# Designing a minibinder for a Flavobacteriaceae tetratricopeptide repeat protein

The binder covers a surface of helices and loops on a tetratricopeptide repeat protein from Flavobacteriaceae. Aromatic side chains are scattered across it, alongside a glycine-containing polar loop and a cluster of aspartates.

Target sequence: MDWYDNQDWDEDMKMAFEEKLKRSRGSFNKAQYLRIKGSNLINSEDNSKQKAGINLLERVTEEYSTELFHSYFAHEQLGDYYFQKKEYQKAIQHYQEVVNYYQNSRNGTSGIADIKFAEAIVNLNKRDRFLEAVRLLTDDFIKTGGSLDFKDDIFRYHFVLARLYEGISEISIAKEHAKRAYDVYQSKEVQFPKHPKLGMITVSEDEYNNLVRLVN

Starting binder, 64 residues: RRRIPVTVGGDYTPEEILILKIAFKAMLTGLFDDELRSELDKVLEKKFPGFDPNEPVDLDFSFP

This is the structural model for those sequences.
């Protein structure tokens, strides 16, 4: 129905989108339409639509940087895309913008981009930044109003901290976090019965083996 | 086309705040569906007199 809230992207749809965008008033509305359309396209299974979605989200971050809600939403979506592709250096670049924004607000974001940033650092094995990531997830997380409302976020918070603390030779603290992550993972209770996929914890076999190693 | 400002921790009950957080996480992760839209619309109808769920709106979340 809405011209911006769908995954349609052929040459005719592109022209129609750009005309409607041109007619819209104000930087907030233009950033919003670009963000919503870009988000729909980047979440498509079609690689060409994903590339178009990246381009639209980059327009938000580059041309509409003063529209904070839309710009930091876009940064996190781009970070998530590169994280999924295991392009962790690019993911870190986008997540860094969101982490900097958390000094003032978490609005427009998942509220846990600092966990995603730290996970990218440990996945890349960027050891010279491990202590920075630990401080981000401990003192800074609390100071900037971080909260853990979903089982999958609680799991990732502790699992990432366990990996970071091991990497800085804090083995006892690493084990405590690994045990907390393991306990949440072993809890099979669906957190939201009406929305059972929300908060669902998924781990790869390699991640599970690493978690068990850290617990022991 | 209009925006409805949503501020977590304002006039919302804890249950309504949770619905807002769930909806936003679902939007970010591609899990936002018609059932969640209906739950969200019930919160919005309560807070914004004259809200029409058939009109296009977008959410502009504010968190503390």
């Amino acid at each position: 129905m809405d011209w911006y809230d769908n995954q349609d992207w052929d040459e005719d749809m592109k022209m129609a989108f750009e005309e409607k965008l041109k007619r819209s008033r104000g930087s907030f509305n233009k950033a919003q339409y670009l963000r919503i359309k870009g988000s729909n396209l980047i979440n498509s299974e079609d690689n060409s639509k994903q590339k178009a979605g990246i381009n639209l989200l980059e327009r938000v971050t580059e041309e509409y940087s003063t529209e904070l809600f839309h710009s930091y939403f876009a940064h996190e979506q781009l970070g998530d895309y590169y994280f999924q592709k295991k392009e962790y250096q690019k993911a870190i670049q986008h997540y860094q913008e969101v982490v900097n924004y958390y000094q003032n607000s978490r609005n427009g974001t998942s509220g846990i981009a600092d966990i995603k940033f730290a996970e990218a650092i440990v996945n890349l094995n960027k050891r010279d930044r491990f202590l920075e990531a630990v401080r981000l997830l401990t003192d800074d997380f609390i100071k900037t109003g971080g909260s853990l409302d979903f089982k999958d976020d609680i799991f990732r918070y502790h699992f990432v901290l366990a990996r970071l603390y091991e990497g800085i030779s804090e083995i006892s603290i690493a084990k405590e976090h690994a045990k907390r992550a393991y306990d949440v993972y072993q809890s099979k209770e669906v957190q939201f019965p009406k929305h059972p996929k929300l908060g669902m914890i998924t781990v790869s076999e390699d991640e599970y083996n690493n978690l068990v190693r850290l617990v022991n | 086309r209009r925006r409805i400002p949503v501020t977590v921790g304002g006039d919302y009950t804890p249950e309504e705040i949770l619905i807002l957080k769930i909806a936003f996480k679902a939007m970010l992760t591609g899990l936002f569906d018609d059932e969640l839209r209906s739950e969200l619309d019930k919160v919005l109808e309560k807070k914004f007199p004259g809200f029409d769920p058939n009109e296009p709106v977008d959410l502009d979340f504010s968190f503390p």

Every structure and binding outcome here comes from computation, and none has been measured. Each candidate mutates the binder that is the running best and is compared with it.

## Candidate 1: K25→N and F61→L

The binder's K25, in helix 1, forms salt bridges with target D152 and D153 and lies against F150 and L198. Binder F61 grazes target F69, N107 and G108.

With these mutations, predicted affinity falls. No reliable binding arrangement emerges. Asparagine lacks lysine's charge and reach, a likely cost beside the aspartates, though F61→L may contribute.

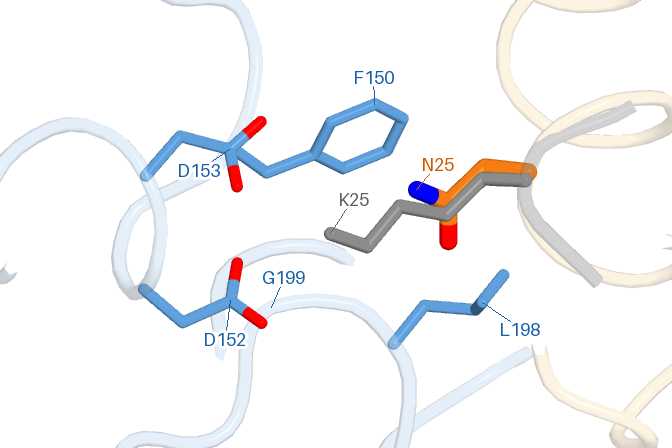
K25→N near target F150, D152, D153 and L198, with the old side chain gray, the new one orange and target residues blue. These views use one predicted model apiece and draw its polar contacts as dashes; only those that persist from model to model count as bonds in the text.

## Candidate 2: F24→V and E35→Q

Binder F24, in helix 1, rests against target F69, F73, G108 and T109. Binder E35, in helix 2, touches target H195.

This variant's modelled grip is about as tight as before. V24 keeps only target T109, Q35 retains H195, and binder M27 now meets target F73. The ring at 24 appears dispensable, but the starting design stays.

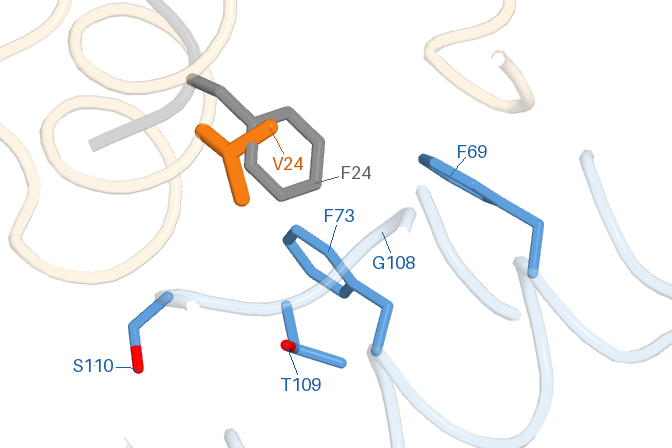
F24→V beside target F69, F73, G108 and T109.

## Candidate 3: D58→S and F63→M

Binder D58, in strand 2, hydrogen-bonds to target Q32, and the backbone of binder F63 bonds to target N107.

In silico, affinity is on par with the running best. The binder shifts, leaving S58 brushing target F28 and M63 without a lasting partner. New hydrogen bonds from binder residues 60 to 62 to target N107 may compensate. Neither mutation is kept.

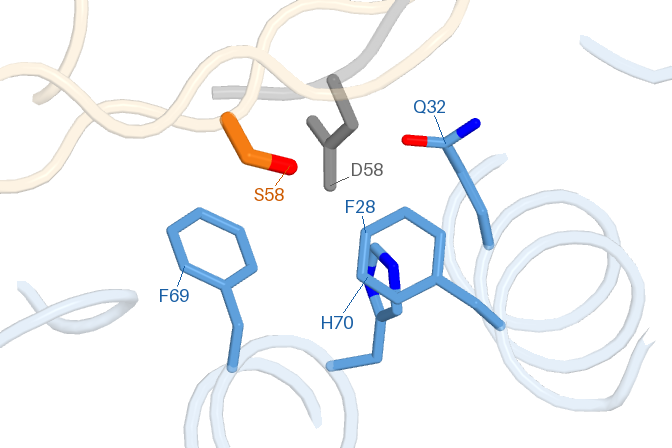
D58→S near target F28, Q32 and F69, with the old binder overlaid on the new pose.

## Candidate 4: F24→Q and K25→N

Binder F24 lies against target F69, F73, G108 and T109, while K25 pairs with target D152 and D153.

These mutations lower the computed affinity. Again the binder finds no dependable placement. K25→N is common to both such candidates, which points toward the lost lysine, although it is never tested alone.

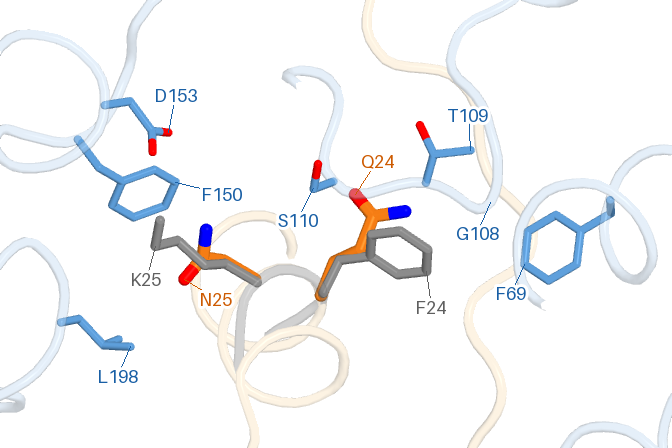
K25→N and F24→Q among target F69, T109, F150 and D153.

## Candidate 5: R1→L and I22→M

Binder R1 lies against target Y4 and hydrogen-bonds to it. Binder I22, in helix 1, sits among target F150, F192 and L198.

The predicted grip is tighter than before, and this becomes the running best. L1 has no steady partner, while M22 keeps isoleucine's contacts and adds target H195. The pose shifts, bringing binder K21 onto target F150 and binder M27 onto target F73, which F24 leaves. Flexible methionine may fit the aromatic pocket better, but the mutations cannot be separated.

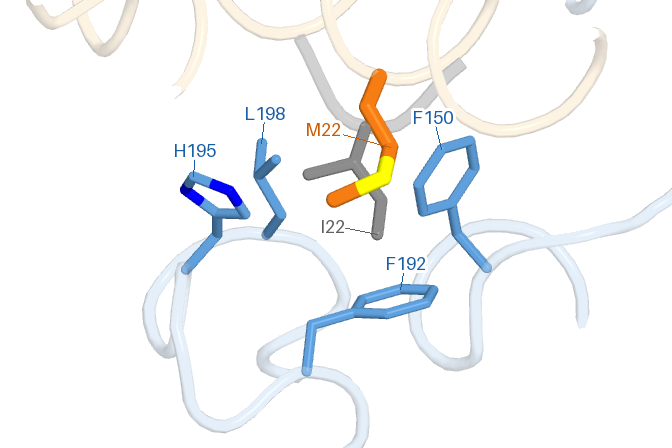
I22→M among target F150, F192, H195 and L198.

## Candidate 6: R3→H and L28→H

In the current pose, binder R3, in strand 1, has no stable contact. Binder L28, in helix 1, touches target F73, E76, Q77, T109 and S110, with a backbone hydrogen bond to Q77.

Computed affinity improves over the running best, and both mutations carry forward. H3 meets target F28 and F69, while H28 touches target T109 and S110 and hydrogen-bonds to the T109 backbone. The binder moves again: its L1 reaches target Y4, Q32 and Y33, and its K21 and M22 leave target F150. Histidine offers a flat ring and polar nitrogens, plausibly suiting both sites.

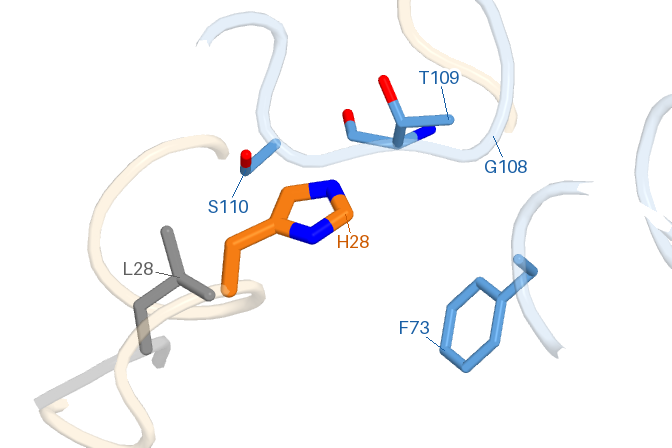
L28→H near target F73, T109 and S110, with the old binder overlaid on the new pose.

## Candidate 7: L31→N and E35→Q

Binder L31, in the loop after helix 1, leans on target K197 and L198. Binder E35 touches target H195.

Modified this way, the binder loses predicted affinity. N31 keeps target K197 but loses L198, and Q35 retains H195. Since E35→Q was tolerated in candidate 2, the lost leucine-to-leucine contact is the likelier cause.

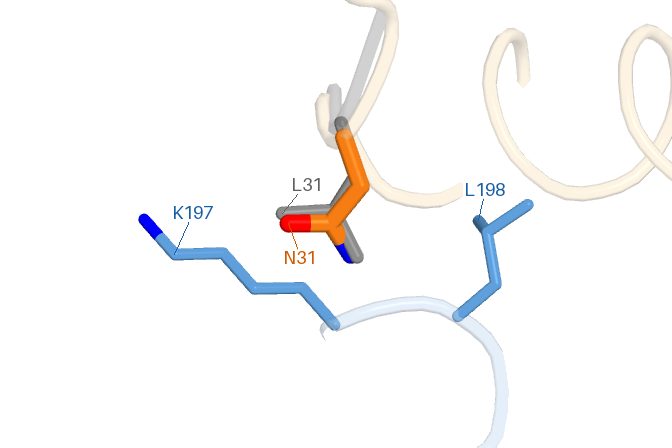
L31→N beside target K197 and L198.

## Candidate 8: F24→N and D60→E

Binder F24 now touches only target S110. Binder D60, in strand 2, rests against target F69.

The modelled grip tightens, making this the running best. N24 hydrogen-bonds to the backbone of target T109, and E60 stays on F69. Binder M22 regains target F150, H28 gains target F73, and L1 forms a backbone bond to target Q32. A small amide probably suits the loop's exposed backbone, although the longer glutamate may share the credit.

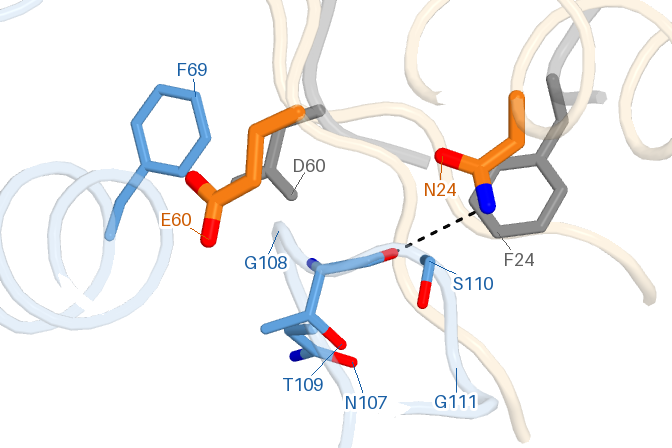
D60→E and F24→N near target F69, G108, T109 and S110.

## Candidate 9: P5→K and M27→I

Binder P5, in strand 1, has no persistent target contact, and M27, in helix 1, skims target F73.

In silico, affinity matches the running best, which stays. K5 grazes target N107 and I27 settles against F73. Both positions appear peripheral.

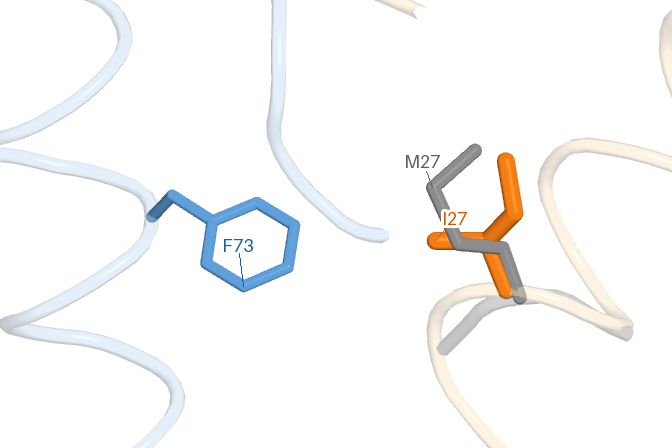
M27→I beside target F73.

## Candidate 10: H3→V and L36→N

Binder H3 contacts target F28 and F69. Binder L36, in helix 2, lies against target H195.

With this pair, predicted affinity falls sharply. V3 reaches only target F28, while N36 keeps H195 and adds a hydrogen bond to it. Binder L1 and F61 lose backbone bonds to target Q32 and G108, and binder F63 leaves target R106. H3 may brace both ends of the chain, though losing the hydrophobic L36 could also matter.

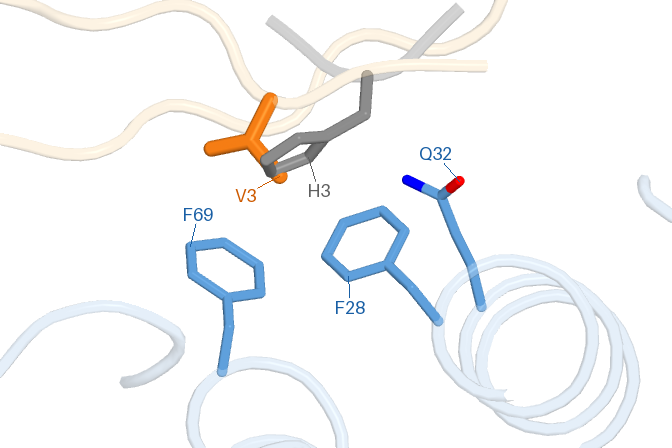
H3→V near target F28, Q32 and F69.

## Candidate 11: I4→L and D33→T

Binder I4, in strand 1, holds no steady contact, and loop residue D33 brushes target K194 and H195.

The predicted grip is essentially unchanged. L4 remains unengaged and T33 grazes target H195. Binder K25 loses target L198 and binder E35 loses target K194, apparently at little cost. Neither mutation is kept.

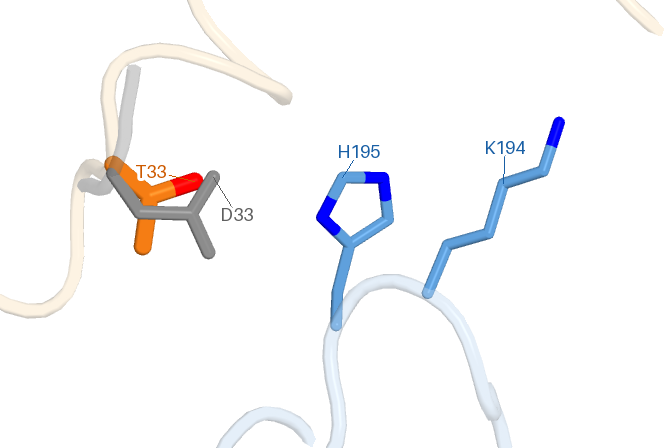
D33→T near target K194 and H195.

## Candidate 12: D58→S and E60→F

Binder D58 now hydrogen-bonds to target Q32, touches F69 and forms a salt bridge with R35. Binder E60 rests on target F69.

Computed affinity declines relative to the running best. S58 hydrogen-bonds to target Q32 and R35 but offers no charge, while F60 spreads over R35, F69 and H70. Binder H3 loses target F69, and both chain ends lose contacts. The ring may crowd H3, or the salt bridge may matter: D58 had none when serine was tolerated in candidate 3.

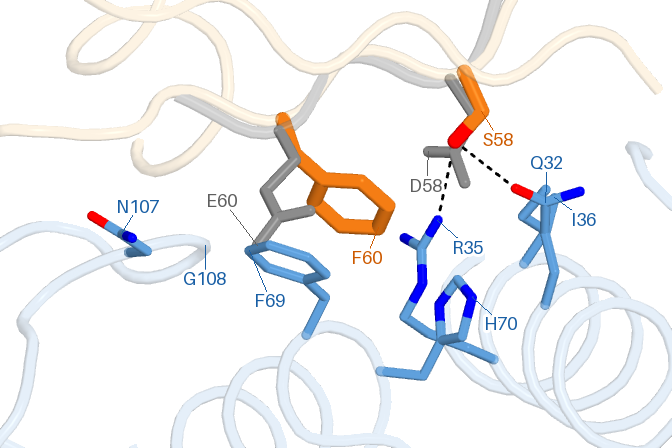
D58→S and E60→F among target Q32, R35, F69 and H70.

## Candidate 13: N24→Q and E60→A

Binder N24 bonds to the backbone of target T109, and E60 touches target F69.

These mutations reduce the predicted affinity. Q24 and A60 preserve those contacts, but binder F63 loses target R106 and N107. The mutated residues' own contacts do not explain the decline.

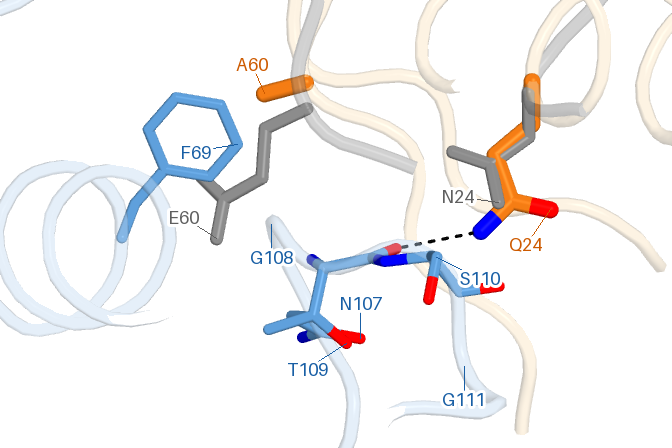
N24→Q and E60→A near target F69, N107, G108 and T109.

## Candidate 14: M22→Q and P56→S

Binder M22 sits among target F150, F192, H195 and L198. Binder P56, in a loop, lies on target Y4.

The modelled grip is about the same, so the running best stays. Q22 keeps target F150 and L198, and S56 only brushes target D2. A new salt bridge from binder E39 to target K194 may offset the losses. The pocket evidently tolerates a polar chain of similar length.

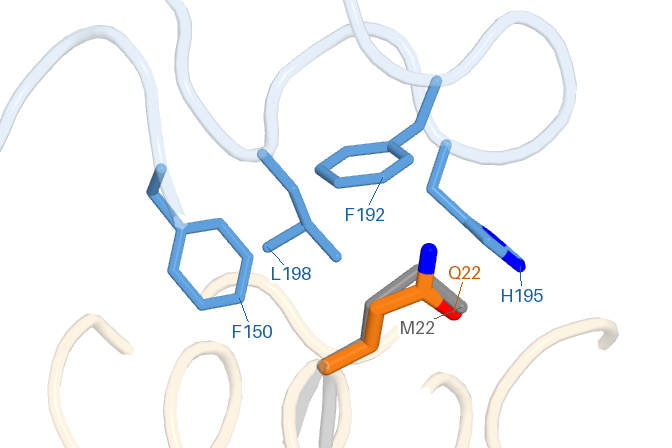
M22→Q among target F150, F192, H195 and L198.

## Candidate 15: L1→P and E39→K

Binder L1 touches target Y4 and I36, with a backbone bond to Q32. Binder E39, in helix 2, hydrogen-bonds to target H195.

In silico, affinity is level with the running best, and neither mutation is kept. P1 retains leucine's contacts and also rests on target Q32 and Y33, though binder F63 loses target R106 and N107. K39 still bonds to target H195, suggesting that charge matters little there.

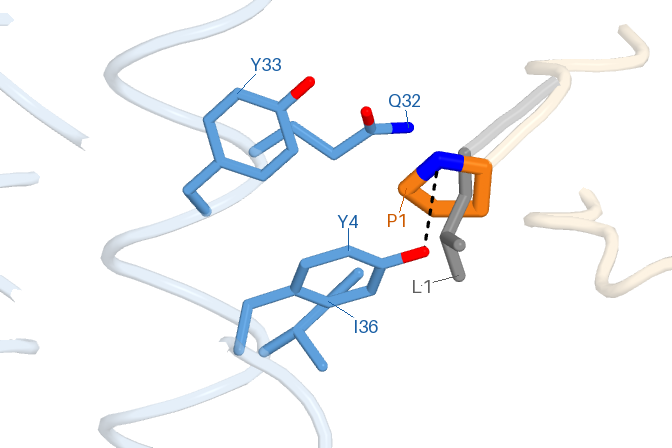
L1→P among target Y4, Q32, Y33 and I36.

## Candidate 16: H28→L and E60→D

Binder H28 touches target F73, T109 and S110 and bonds to the T109 backbone. Binder E60 lies on target F69.

With both restored to their starting residues, predicted affinity drops steeply. L28 turns toward target E76 and Q77, and D60 loses steady contact. The pose shifts, pulling binder L1 off target Y4 and Q32. Leucine cannot supply histidine's side-chain hydrogen bond, which may fix the binder's position, but the shorter D60 could contribute.

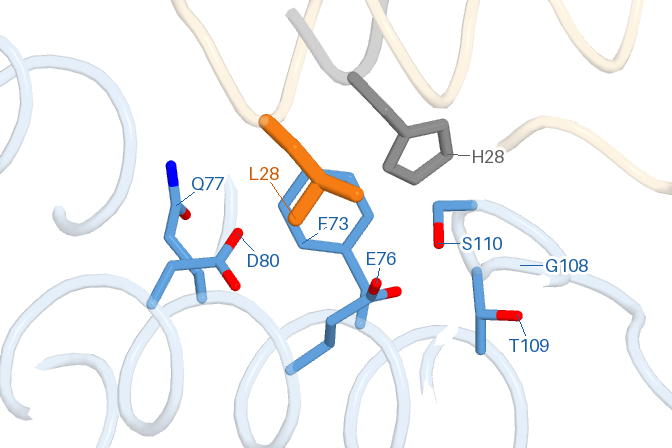
H28→L near target F73, E76, Q77, T109 and S110.

## The resulting design

Candidate 8 is the best overall, carrying R1→L, R3→H, I22→M, F24→N, L28→H and D60→E. It is predicted to bind far better than the starting design, with a confidently modelled interface.

Final binder: LRHIPVTVGGDYTPEEILILKMANKAMHTGLFDDELRSELDKVLEKKFPGFDPNEPVDLEFSFP

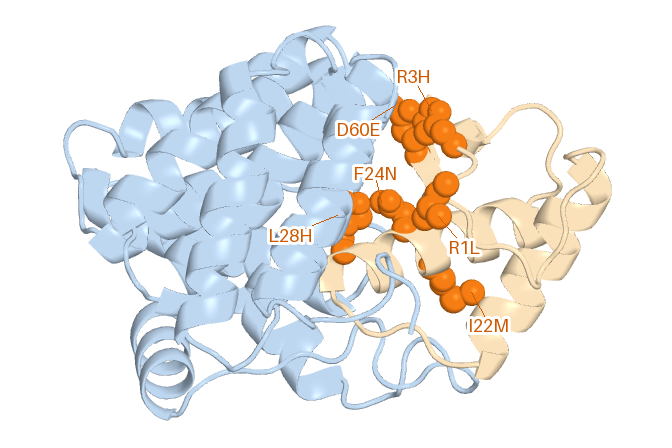
The final complex, with the target pale blue, the binder pale orange and side chains that differ from the start as orange spheres.

## What this target wants

Because mutations come in pairs, preferences at single positions are inferences. Along helix 1, the predictions favor a long positive side chain at 25 for target D152 and D153, and asparagine at 24 and histidine at 28 to hydrogen-bond with the target's T109 backbone. Methionine at 22 suits the pocket of target F150, F192 and L198, though glutamine is tolerated. In the following loop, a hydrophobic residue at 31 covers target L198.

Around the strands, they favor leucine or proline at 1 against target Y4 and I36, histidine at 3 against F28 and F69, aspartate at 58 for R35, and glutamate at 60 on F69. Binder residues 61 to 63 lie along the target's R106 to G108 loop. Binder positions 4, 5, 27, 33, 35 and 39 look more forgiving.

The predictions argue against asparagine at 25 or 31, and most strongly against pairing H3→V with L36→N or H28→L with E60→D. They also disfavor the candidates with phenylalanine or alanine at 60, where bulk or truncation accompanies lost contacts at the binder's tail.